The binder covered a stretch of a tRNA-specific adenosine deaminase from an unclassified Bdellovibrionales bacterium, running from the enzyme's N-terminal helix across an exposed strand edge to the start of a later helix. All structures and binding outcomes here were computed, and none was checked by experiment.

Target sequence: MNSDFYYMQLALKEAQTAYSINEVPVGVVVVDSKNLIICKSHNVRERNFSIFGHAELDAIDFISKNNKSWRLCDYTFYVTLEPCIMCMAALISARIKRLVFGAYDSKGGAISLGYNFSKDHRLNHSFPIVGGLIEDDCGALLRDFFKSKRK

Starting binder, 87 residues: MSKELLEFMEEVIREEAKKYGFSDEEIEEIVKEGKEYVKEYVKEFMKKYKKPHIISNEPPFTPEIYARVVVNSGVMFFFEELLKRRQ

The binder's third helix lay against target Phe5 and Tyr6, its strand paired with target Ile129 and Gly131, and the end of its second helix reached target Asp137. This was the first working design, and each set of edits was made on the working design of the time and compared with it.

## Design 1: N72Q

Binder Asn72, in the third helix, touched target Met1, Asn2 and Ser3 and hydrogen-bonded to the Asn2 backbone. N72Q was predicted to bind more weakly and was dropped. Glutamine kept that bond and made a backbone bond to Ser3, but no longer nestled against it. The longer side chain may have fitted less well.

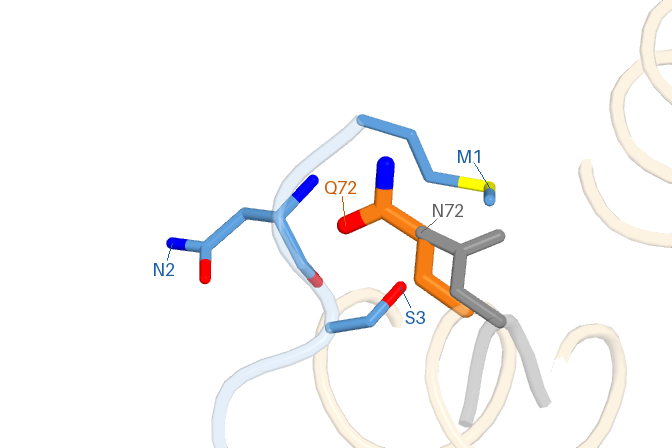
N72Q beside target Met1, Asn2 and Ser3, with the old side chain gray, the new one orange and the target blue. In every panel, a dashed line is a polar contact in that particular model; the discussion ignores those that don't recur across predictions.

## Design 2: K48L, Y49M, F61Y

Binder Lys48 formed a salt bridge with target Asp137, Tyr49 hydrogen-bonded to it while touching Ile134, and Phe61 grazed target Val130. The triple edit ranked worse and was set aside. Tyr61 bonded to target Asp4, but Leu48 and Met49 made no lasting contact. Stripping the aspartate of both polar partners was the likely cost.

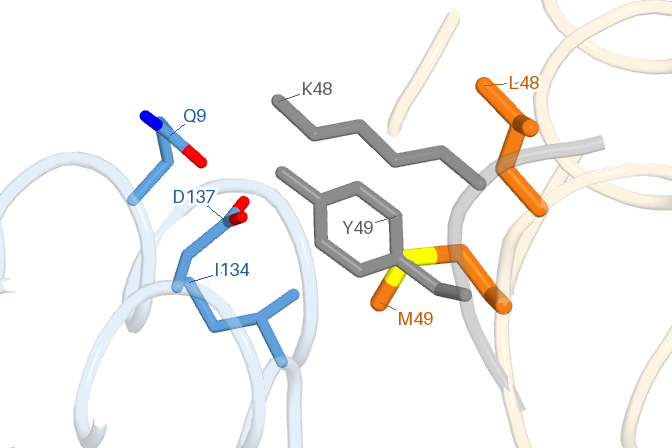
Y49M and K48L with target Gln9, Ile134 and Asp137.

## Design 3: F61Y

F61Y alone added a hydroxyl to the loop residue that grazed target Val130. It was a better predicted binder and became the working design. Tyr61 only brushed target Asn2, Asp4 and Val130, so the contacts did not explain the gain. The result did suggest that design 2 had suffered from its other edits.

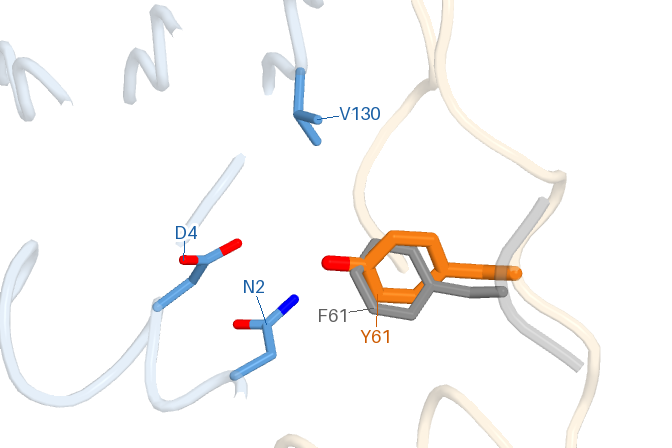
F61Y with target Asn2, Asp4 and Val130.

## Design 4: S73M

Binder Ser73, in the third helix, sat against target Phe5 and Tyr6 and hydrogen-bonded to their backbone. S73M scored far below the working design, which stayed. No reliable bound arrangement emerged. Methionine lacks the hydroxyl and was probably too large for so close an approach.

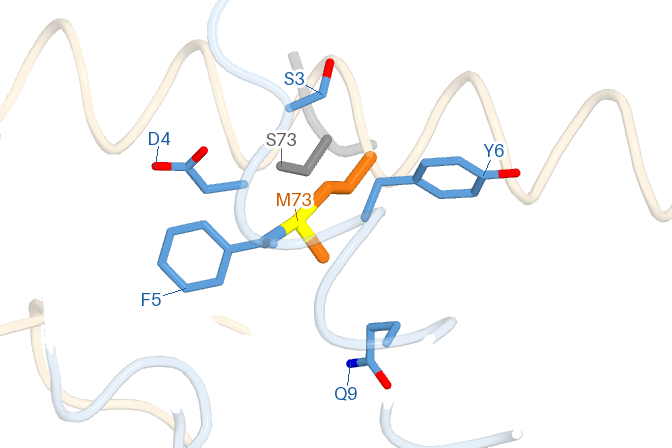
S73M with target Ser3, Asp4, Phe5, Tyr6 and Gln9.

## Design 5: H53L, S56Y

In the binder strand, His53 hydrogen-bonded to target Tyr104 and Ser56 to target Ser118, while their backbones paired with Gly131 and Ile129. The edits were predicted to be harmless but no better, and were not kept. Leu53 met target Val130, Gly132 and Leu133, and Tyr56 met Ile111, Lys119 and Ile129. The Gly131 pairing passed to binder Ile54. New packing may have offset the lost side-chain bonds.

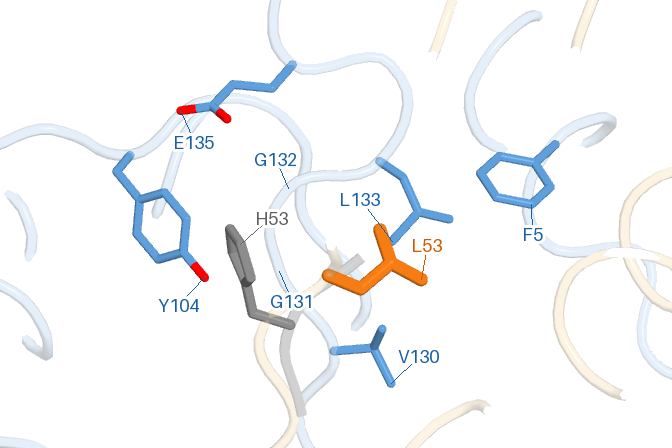
H53L among target Tyr104, Val130, Gly131, Gly132 and Leu133.

## Design 6: S56N, N57S, F77L

Binder Ser56 bonded to target Ser118, Asn57 rested on target Pro128, and Phe77 covered target Tyr6 and Gln9. This combination was a much poorer predicted binder and was discarded. Asn56 kept the serine's bonds and added one to the target Phe127 backbone, but Ser57 and Leu77 made only glancing contacts. Lost packing plausibly mattered, though no edit was isolated.

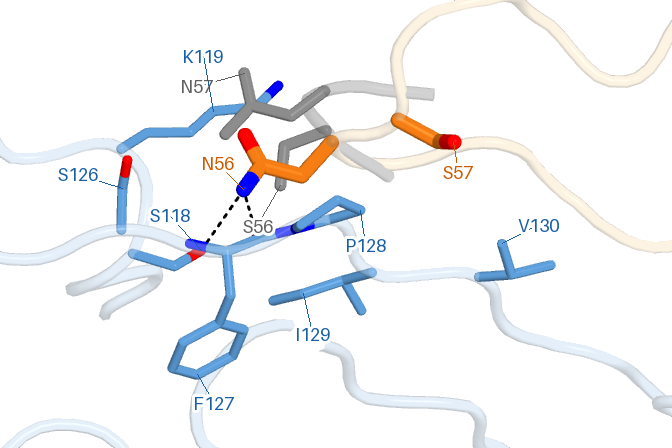
S56N and N57S near target Ser118, Lys119, Phe127, Pro128 and Ile129.

## Design 7: S73K

S73K replaced the binder serine lying against the backbone of target Phe5 and Tyr6. It ranked far worse and was rejected. Again the complex could not be placed with confidence. A charged chain had fared like a nonpolar one, which suggested that length or the missing hydroxyl was the problem.

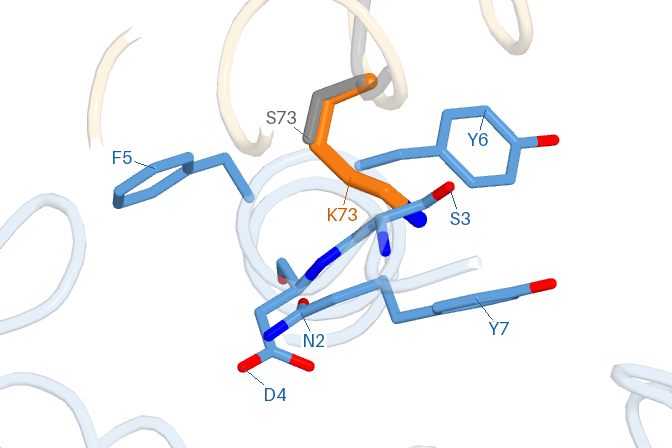
S73K, laid onto the earlier design's pose, with target Asn2 through Tyr7.

## Design 8: K48M, Y49R, I55Y

Binder Lys48 and Tyr49 held target Asp137, while Ile55, in the strand, sat among target Phe101, Tyr104, Ile111 and Ile129. The edits were predicted to be very harmful and were dropped. Neither Met48 nor Arg49 engaged Asp137. Tyr55 hydrogen-bonded to Tyr104 but lost Phe101, perhaps fitting this hydrophobic patch poorly. Either site could have caused the fall.

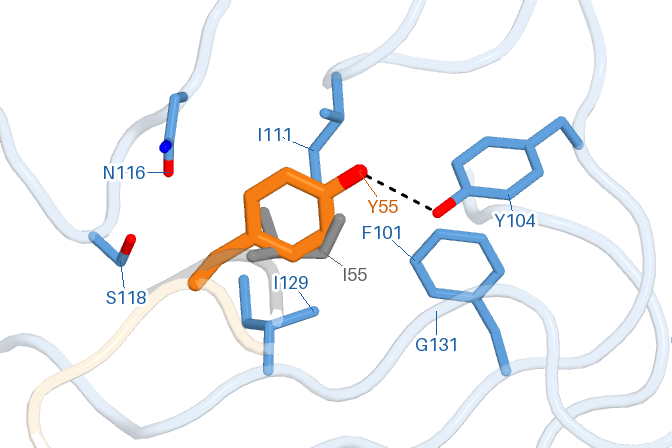
I55Y among target Phe101, Tyr104, Ile111, Ser118 and Ile129.

## Design 9: Y49F, E58Y, F77M

Binder Tyr49 bonded to target Asp137, Glu58 formed a salt bridge with target Arg98 beside Pro128 and Val130, and Phe77 covered target Tyr6 and Gln9. The variant was predicted to bind more weakly and was not kept. Met77 preserved both contacts, but Phe49 lost the hydrogen bond and Tyr58 touched only Pro128. The missing polar interactions were the likelier cause.

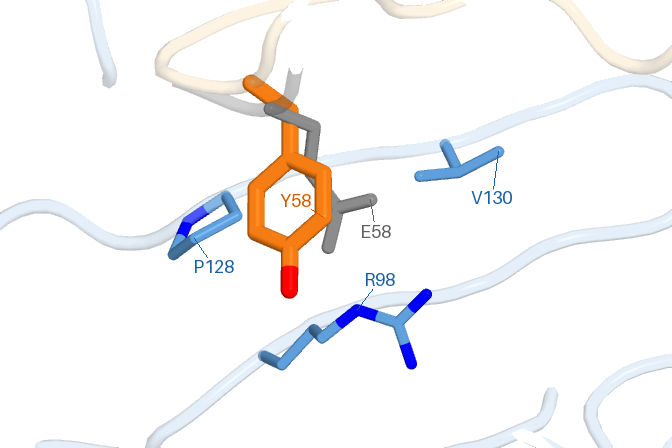
E58Y with target Arg98, Pro128 and Val130.

## Design 10: I65S, N72S, M76T

All three edits lay in the binder's third helix, where Ile65 had no lasting target contact, Asn72 touched target Met1 through Ser3, and Met76 touched target Tyr6. The result scored above the working design and replaced it. Ser65 stayed clear of the target, Ser72 bonded to Ser3 through its backbone, and Thr76 also bonded to Ser3 while keeping Tyr6. Binder Asn57 gained a bond to the target Phe127 backbone. Smaller side chains may have suited the target's N-terminus, but the credit could not be divided.

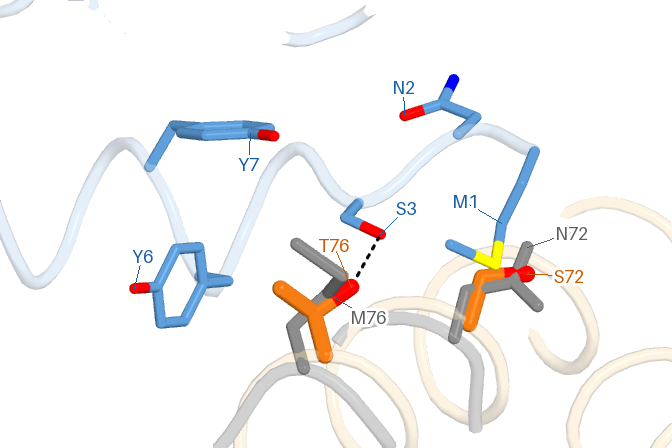
N72S and M76T with target Met1, Asn2, Ser3, Tyr6 and Tyr7.

## Design 11: V69N

Binder Val69, in the third helix, lay against target Asn2 and Phe5. V69N was predicted to bind far more weakly, so valine stayed. Asparagine added hydrogen bonds to Asn2 and the target Asp4 backbone, while binder Asn57 and Glu58 lost contacts elsewhere. The new bonds probably could not repay burying a polar group beside Phe5.

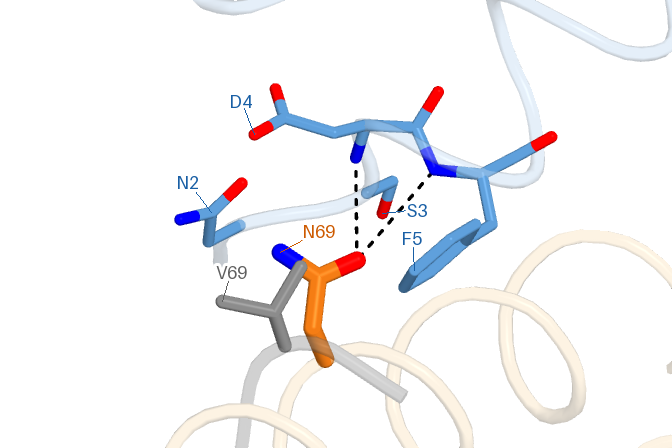
V69N with target Asn2, Ser3, Asp4 and Phe5.

## Design 12: V69H, T76W

Binder Val69 touched target Asn2 and Phe5, and Thr76 bonded to target Ser3 beside Tyr6. The pair ranked far worse and was discarded. His69 bonded to the target Asp4 backbone, and Trp76 spread over target Met1, Tyr6 and Tyr7. The same distant contacts vanished as with V69N, hinting that position 69 was again responsible, although tryptophan could have contributed.

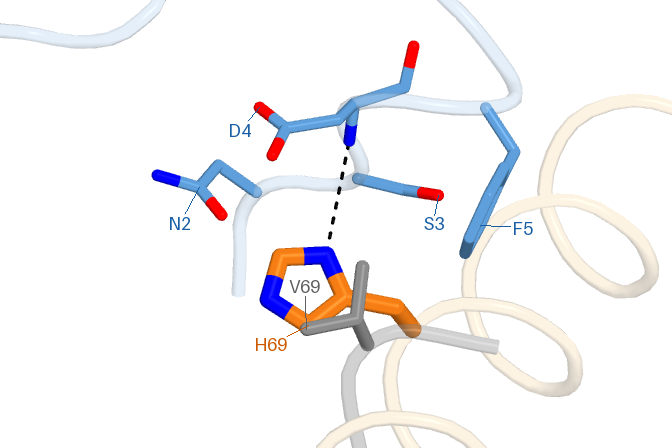
V69H with target Asn2, Ser3, Asp4 and Phe5.

## Design 13: P60E, T76M

Binder Pro60, in a loop, made no lasting target contact, and Thr76 touched target Ser3 and Tyr6. This variant was predicted to bind more tightly and became the working design. Glu60 stayed off the target, and the restored Met76 kept Tyr6 without the Ser3 bond, so that bond appeared dispensable. Binder His53 and Ile55 gained packing against target Tyr104 and Val130, respectively. The edited residues' own contacts did not explain the improvement.

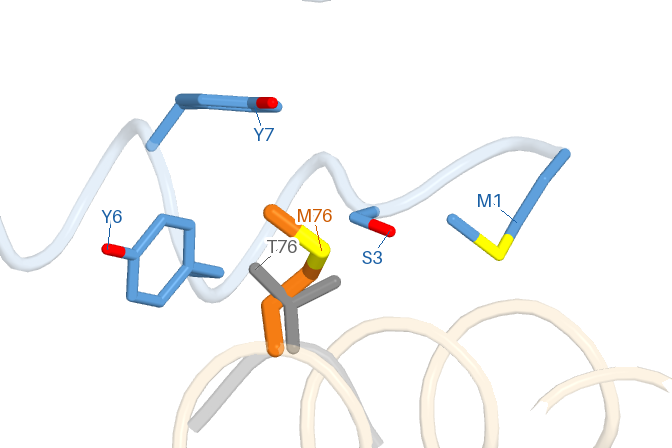
T76M with target Met1, Ser3, Tyr6 and Tyr7.

## Design 14: P52L, F77N

Binder Pro52, just before the strand, touched target Phe5 and Leu133, and Phe77 covered target Tyr6 and Gln9. These edits were predicted to be very harmful and were rejected. Leu52 lost Leu133, and Asn77 only skimmed Tyr6. Either a loosened loop or the loss of nonpolar cover could have been responsible.

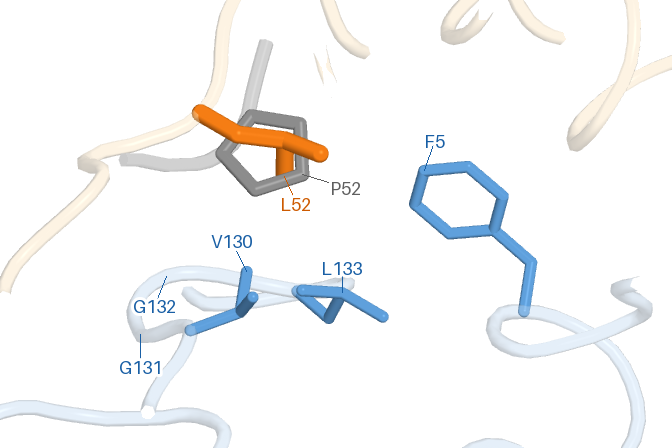
P52L with target Phe5, Val130, Gly131, Gly132 and Leu133.

## Design 15: S56G

Binder Ser56 bonded to target Ser118 and paired through its backbone with target Ile129. S56G ranked about level and was not adopted. Glycine kept only the backbone pairing, which suggested that the Ser118 bond added little.

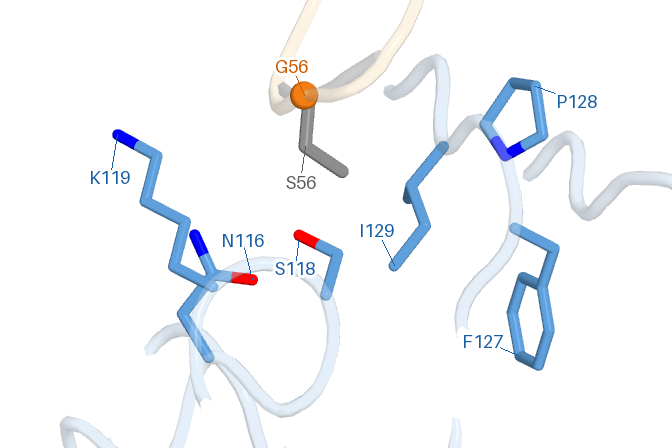
S56G near target Ser118, Lys119, Phe127, Pro128 and Ile129.

## Design 16: Y49R, V69Q, E80I

Binder Tyr49 engaged target Ile134 and Asp137, Val69 touched target Asn2 and Phe5, and Glu80 grazed target Tyr6. The variant was a far poorer predicted binder and was dropped. Arg49 formed a salt bridge with Asp137, but binder Lys48 lost its own. Ile80 settled against Tyr6, and Gln69 bonded to target Ser3 and the Asp4 backbone. Another polar residue at 69 was a likely contributor, though it was not isolated.

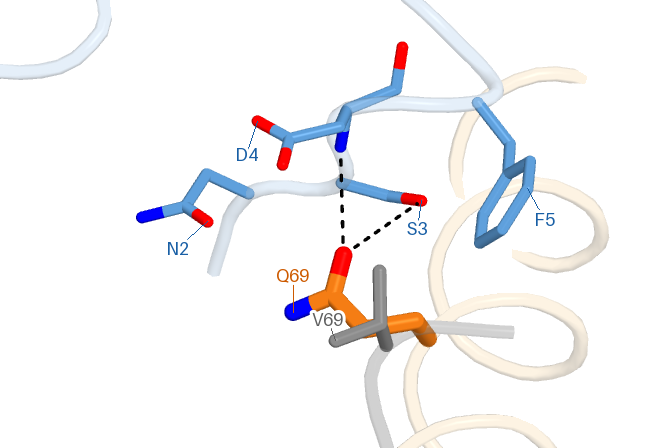
V69Q with target Asn2, Ser3, Asp4 and Phe5.

## Design 17: F77M

F77M replaced the binder ring covering target Tyr6 and Gln9. It was predicted to be harmless, without a gain, so phenylalanine stayed. Methionine kept the Tyr6 contact, suggesting that a long nonpolar chain was enough and that design 9 had suffered from Y49F or E58Y.

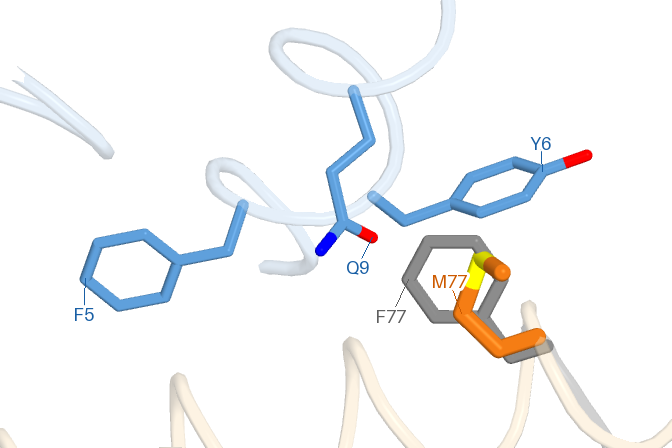
F77M with target Phe5, Tyr6 and Gln9.

## What the predictions favored

Design 13 was the best overall, carrying P60E, F61Y, I65S and N72S. It ranked far better than the start and had a confidently predicted interface.

Final binder: MSKELLEFMEEVIREEAKKYGFSDEEIEEIVKEGKEYVKEYVKEFMKKYKKPHIISNEPEYTPESYARVVVSSGVMFFFEELLKRRQ

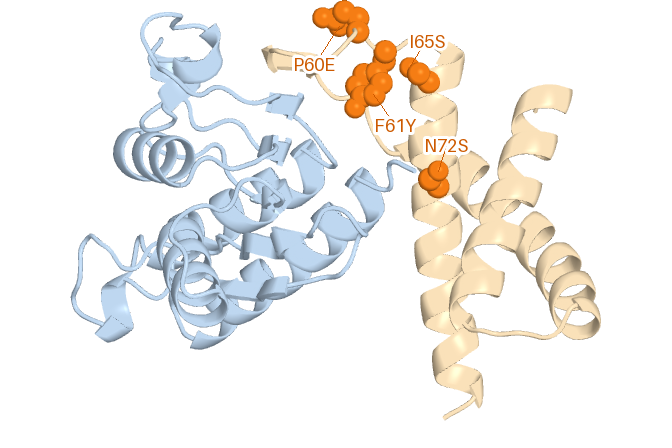
The final complex, with the target pale blue, the binder pale orange and the side chains that differ from the start as orange spheres.

At the target's N-terminal helix, the predictions favored a close, largely nonpolar fit. Binder Phe45, Pro52, Tyr66, Val69 and Val70 surrounded target Phe5, and Met76 and Phe77 covered target Tyr6. Position 73 favored its small serine, 69 its compact valine, and 77 phenylalanine or methionine. Serine at 72 and tyrosine at 61 accompanied gains.

Along the target's strand edge, the best design retained backbone pairing with Ile129 and Gly131 and kept binder Ile55 in the hydrophobic patch, while the side chain at 56 was dispensable. On the flanks, the predictions favored binder Lys48 and Tyr49 facing target Asp137, and Glu58 facing target Arg98, though these were only changed alongside other edits.

The changes to avoid, by these predictions, were long side chains at 73, polar ones at 69 even when they added hydrogen bonds, and edits that left the target's flanking charges without partners.